A Minibinder Against a DUF1508 Domain-Containing Protein

The starting design was a 91-residue minibinder that laid its first strand alongside a target strand and rested two helices against the neighboring surface. Its target was a DUF1508 domain-containing protein from Virgisporangium.

Target sequence: MEAPKTLEHWFTNVPAQTGRRDLYLRVNPAGPLWEIEARHAGRVSLTEYGSEAHARRILTNLLANGQWRRI

Starting design: HARVRLRYEDEKEYSEEEKEEGNKLAQEMVDEVGNANFDVMVFIVLAFSAPPKELKKFEKELEKQVKRLRDLGLDDEADKLEKKFRERLNQ

Structure prediction before any mutation:
Amino acid sequence: MEAPKTLEHWFTNVPAQTGRRDLYLRVNPAGPLWEIEARHAGRVSLTEYGSEAHARRILTNLLANGQWRRI
Amino acid sequence: HARVRLRYEDEKEYSEEEKEEGNKLAQEMVDEVGNANFDVMVFIVLAFSAPPKELKKFEKELEKQVKRLRDLGLDDEADKLEKKFRERLNQ
């Protein structure tokens, strides 16, 4: 069983008191399912989508809020 | 490890109009409430972009985010978030 593959990784780290924020778009080949993972201050949110288009719509909405840089 | 794990089916049952309305509502809620906290912003985008029939899945997460806003002293924002979520859930 393969681990999910990261397709895109975005981050922001402004200001220092709020800490680093990360967004990942991944594909889990077992489904396939597309995953969005959001990380901030040790908290993790994971959602899974049945299509890449759905996941990318959600990712676009998330990235619209803040100043994200792609890794 | 993940705190929230939600799975969504294929989006093709949603019209382009329904998707756009969800996107618009989500952004309006972020502008009103979600700028105060990243976790709240993420919740709003995930929940309000979903069709109303899917909102029941978010009830536990709603309660966490409302509590987070109240712990931050943002009671008006917490009230708005809960009210709008419940209004949408009951549509």
């Amino acid at each position: 069983m393969e681990a999910p593959k990261t397709l895109e990784h975005w981050f922001t780290n402004v200001p220092a008191q709020t800490g680093r924020r990360d967004l990942y778009l991944r594909v889990n080949p077992a489904g396939p399912l597309w995953e969005i993972e959001a990380r901030h201050a040790g908290r993790v949110s994971l959602t899974e989508y049945g299509s890449e288009a759905h996941a990318r719509r959600i990712l676009t909405n998330l990235l619209a809020n803040g100043q994200w840089r792609r890794i | 490890h993940a705190r929230v794990r939600l799975r969504y089916e294929d989006e093709k049952e949603y019209s382009e109009e329904e998707k756009e309305e969800g996107n618009k509502l989500a952004q309006e809620m972020v502008d009103e409430v979600g700028n105060a906290n990243f976790d709240v912003m993420v919740f709003i985008v995930l929940a309000f972009s979903a069709p109303p029939k899917e909102l029941k899945k978010f009830e536990k997460e709603l309660e966490k985010q409302v509590k987070r806003l109240r712990d931050l002293g943002l009671d008006d924002e917490a009230d708005k978030l809960e009210k709008k979520f419940r209004e949408r859930l009951n549509q």

The binder's strand paired with target Leu46, Glu48 and Gly50. Its first helix faced target Arg57, Asn61 and Asn65, while its second covered a patch including Ala38, Leu62 and Trp68. All structures and effects described here were computed, and none was confirmed by experiment. Each step edited the binder and was compared with the working design, the best one up to that point.

The first step combined V4I, M41A and L46D, and the predicted effect was strongly negative. No reliable pose emerged. In the binder's second helix, Met41 had touched target Leu62 and Asn65, and Leu46 had touched target Thr47. Shrinking one and charging the other plausibly spoiled this packing, though the step could not separate them from the strand edit.

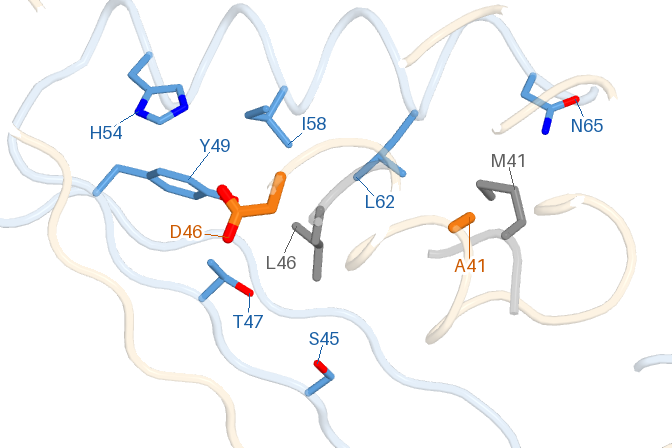
Binder edits L46D and M41A near target Thr47, Leu62 and Asn65, with old side chains in gray, new ones in orange and target residues in blue. In every panel, a dashed line is a polar contact in that particular model; the text follows the consensus of the predictions, so the two can differ.

D10N with R68F was predicted to weaken binding. Binder loop position 10 made no lasting contact in either form. In the third helix, Phe68 replaced a like-charge approach to target Arg43 with packing, and binder Tyr14 gained contact with target His54. These changes looked helpful and did not explain the loss.

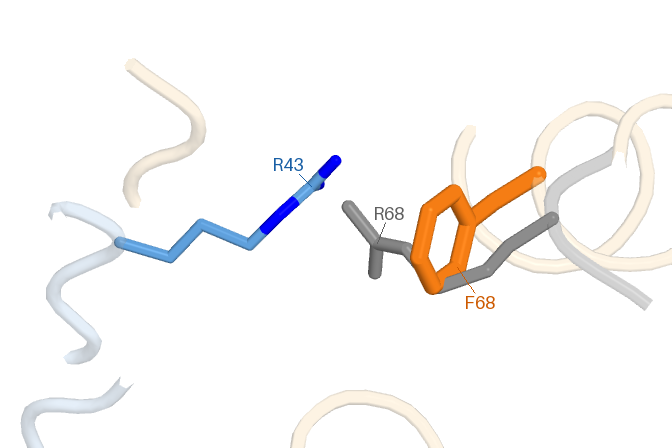
Binder edit R68F beside target Arg43.

N23Q was predicted to destabilize the complex severely, leaving its arrangement uncertain. Asn23, in the binder's first helix, had hydrogen-bonded to target Arg57 and Asn61. Glutamine carries the same amide one carbon farther out, so the site probably required a short reach.

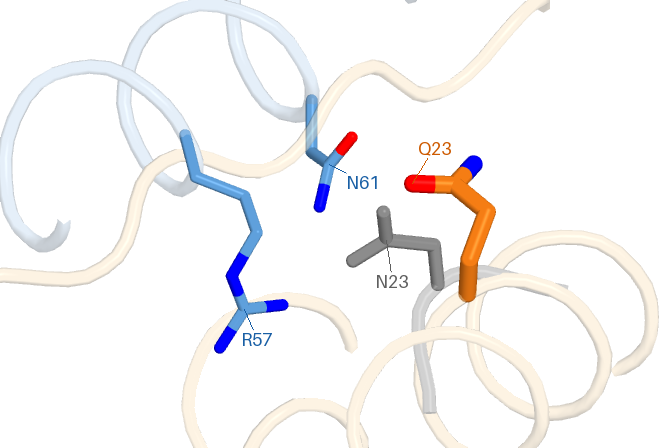
Binder edit N23Q near target Arg57 and Asn61, with the variant laid onto the earlier design's pose.

The next step, L6V with V42Y, was predicted to diminish binding. Binder strand position 6 kept its backbone hydrogen bond to target Glu48 but lost the one to Leu46. In the second helix, Tyr42 retained valine's contacts with target Ala38 and Leu62 and added Ser45, while binder Asp39 stopped packing against target Arg43. The bulky ring may have displaced its neighbors, but either edit could have been responsible.

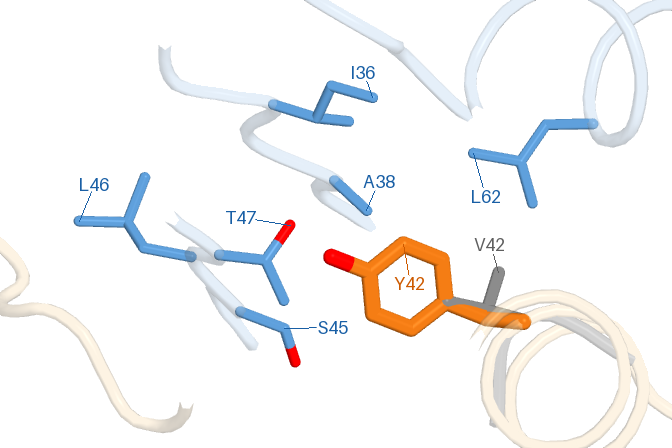
Binder edit V42Y among target Ala38, Ser45 and Leu62.

Y8A was predicted to strengthen binding, and it entered the working design. At the end of the binder's strand, Tyr8 had touched target Thr47, Tyr49 and His54 and made backbone hydrogen bonds to Glu48 and Gly50. Alanine kept only the Glu48 bond and the Tyr49 contact. A gain despite fewer contacts suggested that the ring had fitted awkwardly.

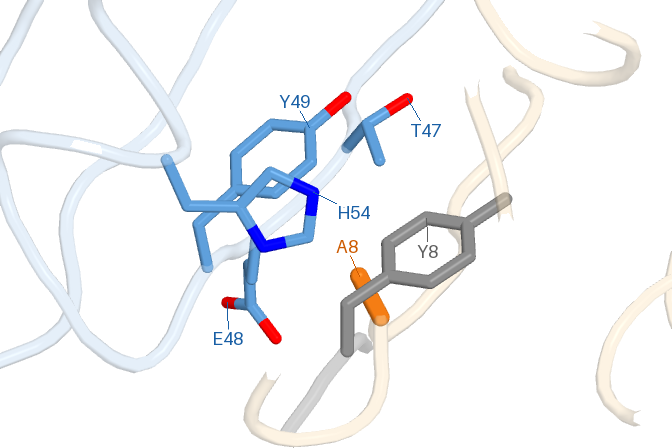
Binder edit Y8A near target Thr47, Glu48, Tyr49 and His54.

For D39T, the predicted effect was negative. Asp39, in the binder's second helix, had lain against target Arg43 and formed a salt bridge with it. Neutral threonine only grazed that arginine, so the lost charge pairing was the likely cost.

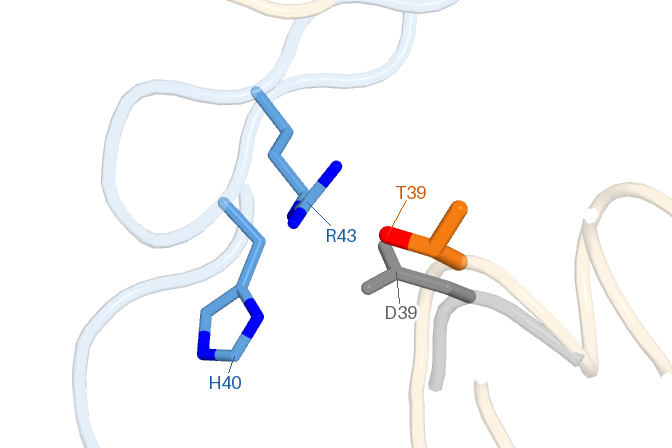
Binder edit D39T near target His40 and Arg43.

V4I, now alone, left predicted binding essentially unchanged and was not kept. Isoleucine preserved the strand's backbone hydrogen bond to target Leu46 and added a contact with Ser45. Both side chains are beta-branched and suit strands. This tolerance pointed to the helix edits as the likelier trouble in the first step.

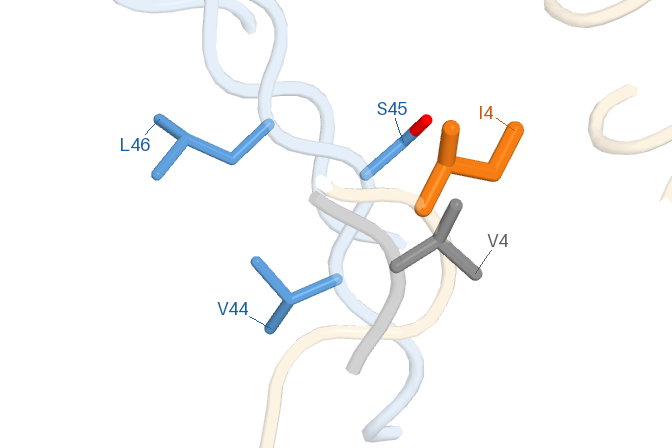
Binder edit V4I beside target Val44, Ser45 and Leu46.

Together, E9Q, Q27Y and F38W were predicted to weaken binding greatly, and the complex could not be modelled with confidence. Binder loop residue Glu9 had only brushed target His54, but Gln27 in the first helix had hydrogen-bonded to target Asn65, and Phe38 in the second had nestled against target Arg21, His40 and Trp68. Larger rings may have crowded either helix site, though no edit was isolated.

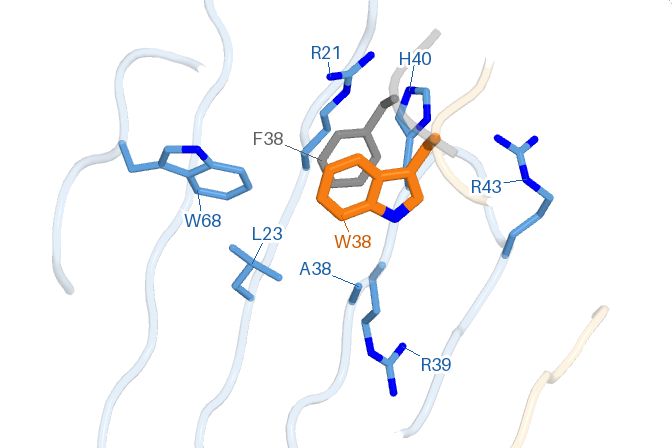
Binder edit F38W among target Arg21, His40 and Trp68.

L6M with N23D was predicted to stabilize the complex, and both edits were carried forward. Binder Met6 kept the backbone bonds to target Leu46 and Glu48. Binder Asp23 retained the hydrogen bond to target Asn61 and now formed a salt bridge with Arg57. Unlike glutamine, aspartate matches asparagine's length, and its charge complements arginine. That was a plausible source of the gain, although methionine may have contributed.

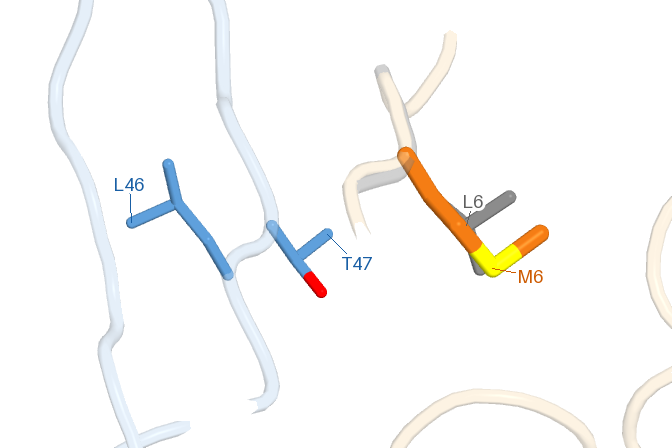
Binder edit L6M beside target Leu46 and Thr47.

Q27I was predicted to diminish binding. Binder Gln27 had hydrogen-bonded to target Asn65, whereas isoleucine, which has no polar side-chain group, found no steady partner. The missing bond probably accounted for the decline.

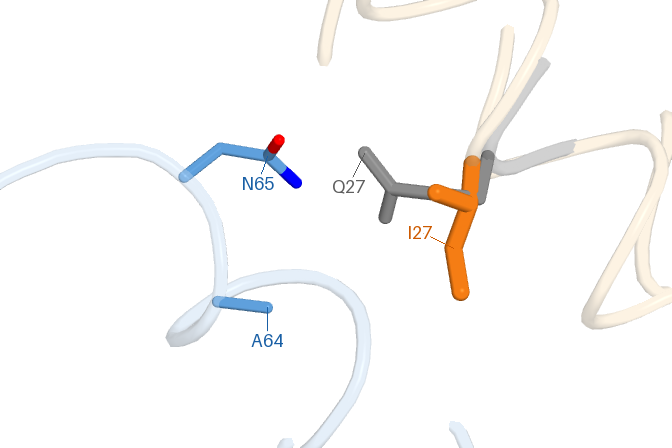
Binder edit Q27I near target Ala64 and Asn65.

A2E, A8Q and K19I came next, with a positive predicted effect, and all three joined the working design. The contacts did not reveal why. Binder position 2 still met target Arg43 and Val44, position 8 still met Glu48 and Tyr49, and position 19, in the first helix, still leaned against Arg57. Adding a negative charge near one arginine and removing a positive charge near another may have helped, but no single edit could be credited.

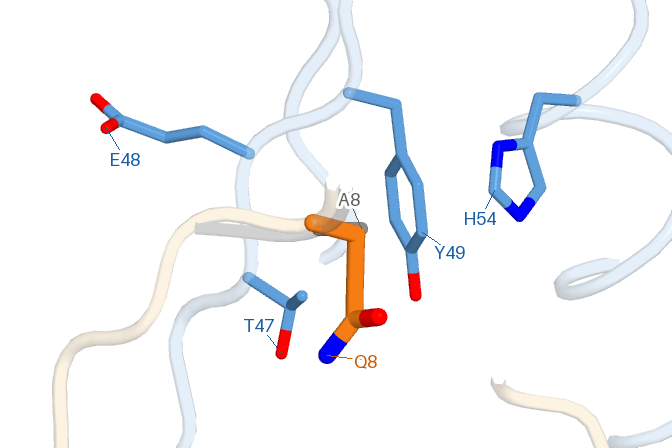
Binder edit A8Q near target Glu48, Tyr49 and His54.

R7K with D39E made no appreciable difference to predicted binding, so neither was adopted. In the binder's strand, Lys7 still touched target Glu48 but lost arginine's salt bridge to it and the contact with Leu33. Binder Glu39 kept the salt bridge to target Arg43 and added a hydrogen bond and packing with His40. A loss and a gain may have cancelled, or both may have been minor.

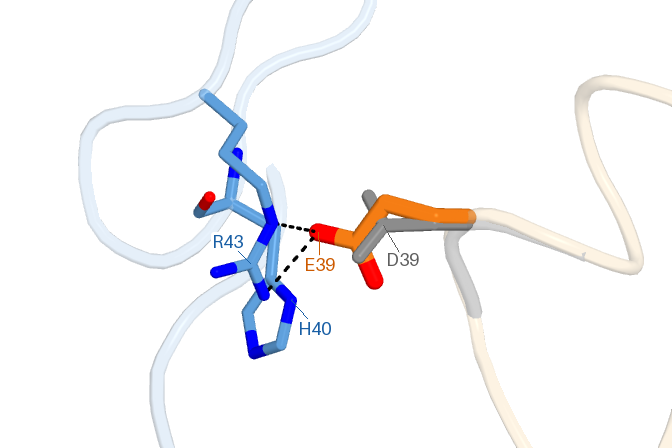
Binder edit D39E near target His40 and Arg43.

The predicted effect of R3Y was neutral, and the working design stood. Tyrosine preserved this binder strand position's contact with target Val44 and removed a like-charge approach to Arg39. That repulsion had apparently cost little.

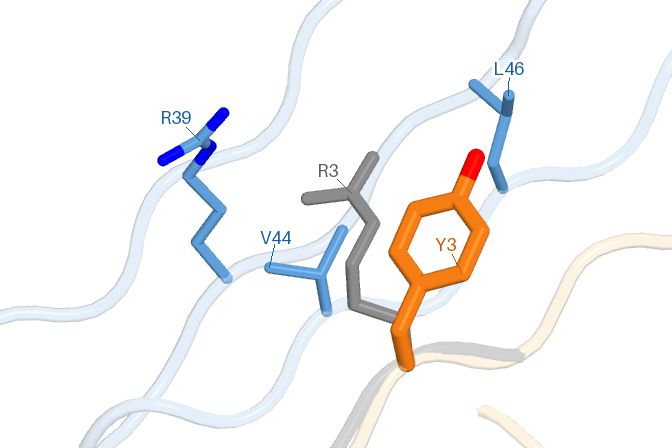
Binder edit R3Y near target Arg39 and Val44.

F38D was predicted to destabilize the complex sharply. Binder Phe38 had contacted target Arg21, Ala38, His40 and Trp68, and aspartate reached only Arg21, forming a salt bridge. Binder Asp39 gained bonds to target Arg21 and His40, while binder Val42 lost touch with target Ala38. The new polar interactions seemingly could not replace a ring covering this partly nonpolar patch.

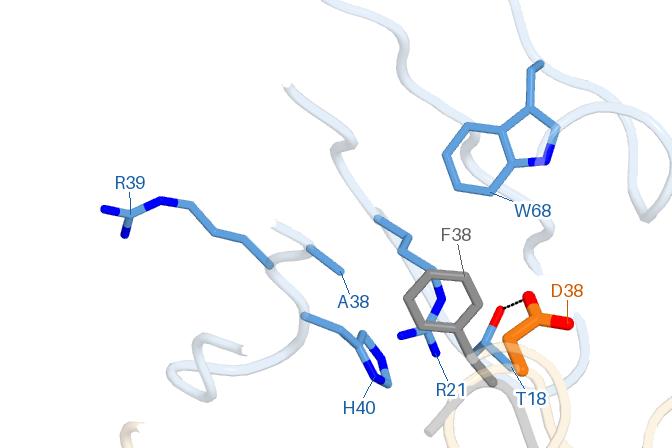
Binder edit F38D among target Arg21, Ala38, His40 and Trp68.

Q8N with S49E was predicted to weaken binding. Binder Asn8 kept its contacts and added a backbone bond to target Gly50. In the second helix, Glu49 traded serine's hydrogen bond to target Asn61 for contacts with His54 and Ile58 and a salt bridge to Arg57. Binder Glu11 gained contacts with target Gly50 and Ser51, but both it and Asp23 lost their salt bridges to Arg57, and binder Arg3 left target Val44. The new glutamate may have competed for an arginine that already had partners, though it was not tried alone.

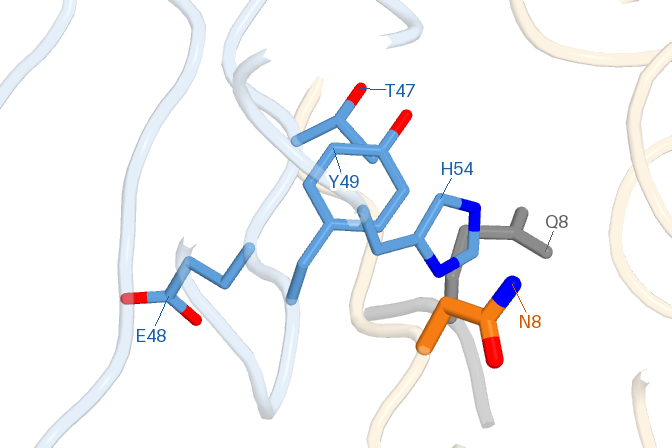
Binder edit Q8N near target Glu48, Tyr49 and His54.

For E2K, R3H and F38Y together, the predicted effect was negative. Binder Lys2 kept the backbone bond to target Val44 but lost contact with Arg43, perhaps through repulsion. Binder His3 still touched target Val44, and Tyr38 met target Arg21, His40 and Trp68 but no longer Ala38. The reversed charge and the added hydroxyl were both plausible causes.

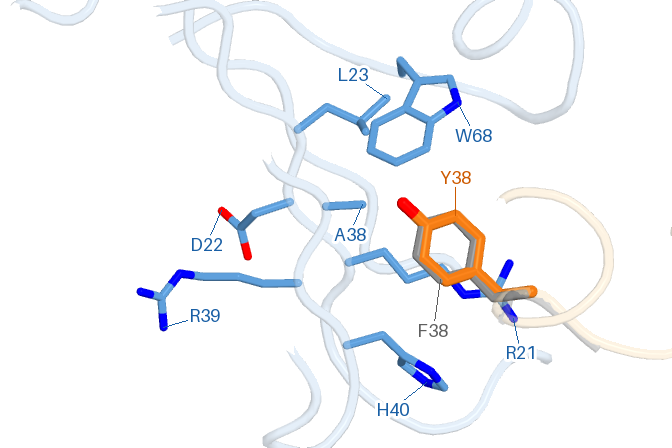
Binder edit F38Y among target Arg21, Ala38, His40 and Trp68.

The best design overall differed from the start by A2E, L6M, Y8Q, K19I and N23D. It was predicted to strengthen binding greatly, with a confidently modelled interface.

Final design: HERVRMRQEDEKEYSEEEIEEGDKLAQEMVDEVGNANFDVMVFIVLAFSAPPKELKKFEKELEKQVKRLRDLGLDDEADKLEKKFRERLNQ

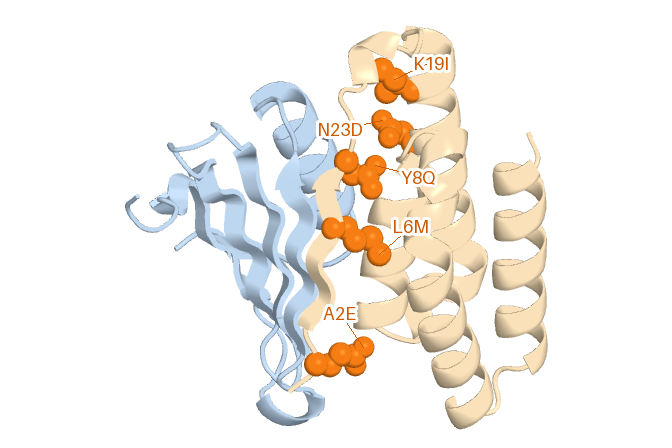
The whole final complex, with the target in pale blue, the binder in pale orange and side chains that differ from the start as orange spheres.

The predictions favored a binder strand paired with target Val44, Leu46 and Glu48, with some side-chain freedom at binder positions 3 and 4 and alanine or glutamine rather than tyrosine at 8. On the helices, they favored a short hydrogen-bonding residue at binder position 23, aspartate in the best design, facing target Arg57 and Asn61, along with glutamine at 27 for target Asn65 and an acid at 39 for target Arg43. Binder Phe38 suited the patch around target Trp68, supported by nonpolar Met41, Val42 and Val45 against target Leu62.

The clearest edits to avoid, by these predictions, were lengthening binder position 23, replacing the ring at 38 with an acid, and removing the hydrogen bond at 27 or the charge at 39. Combined edits also cautioned against bulkier rings at 38 and 42, a charge at 46, and another acid at 49 near target Arg57.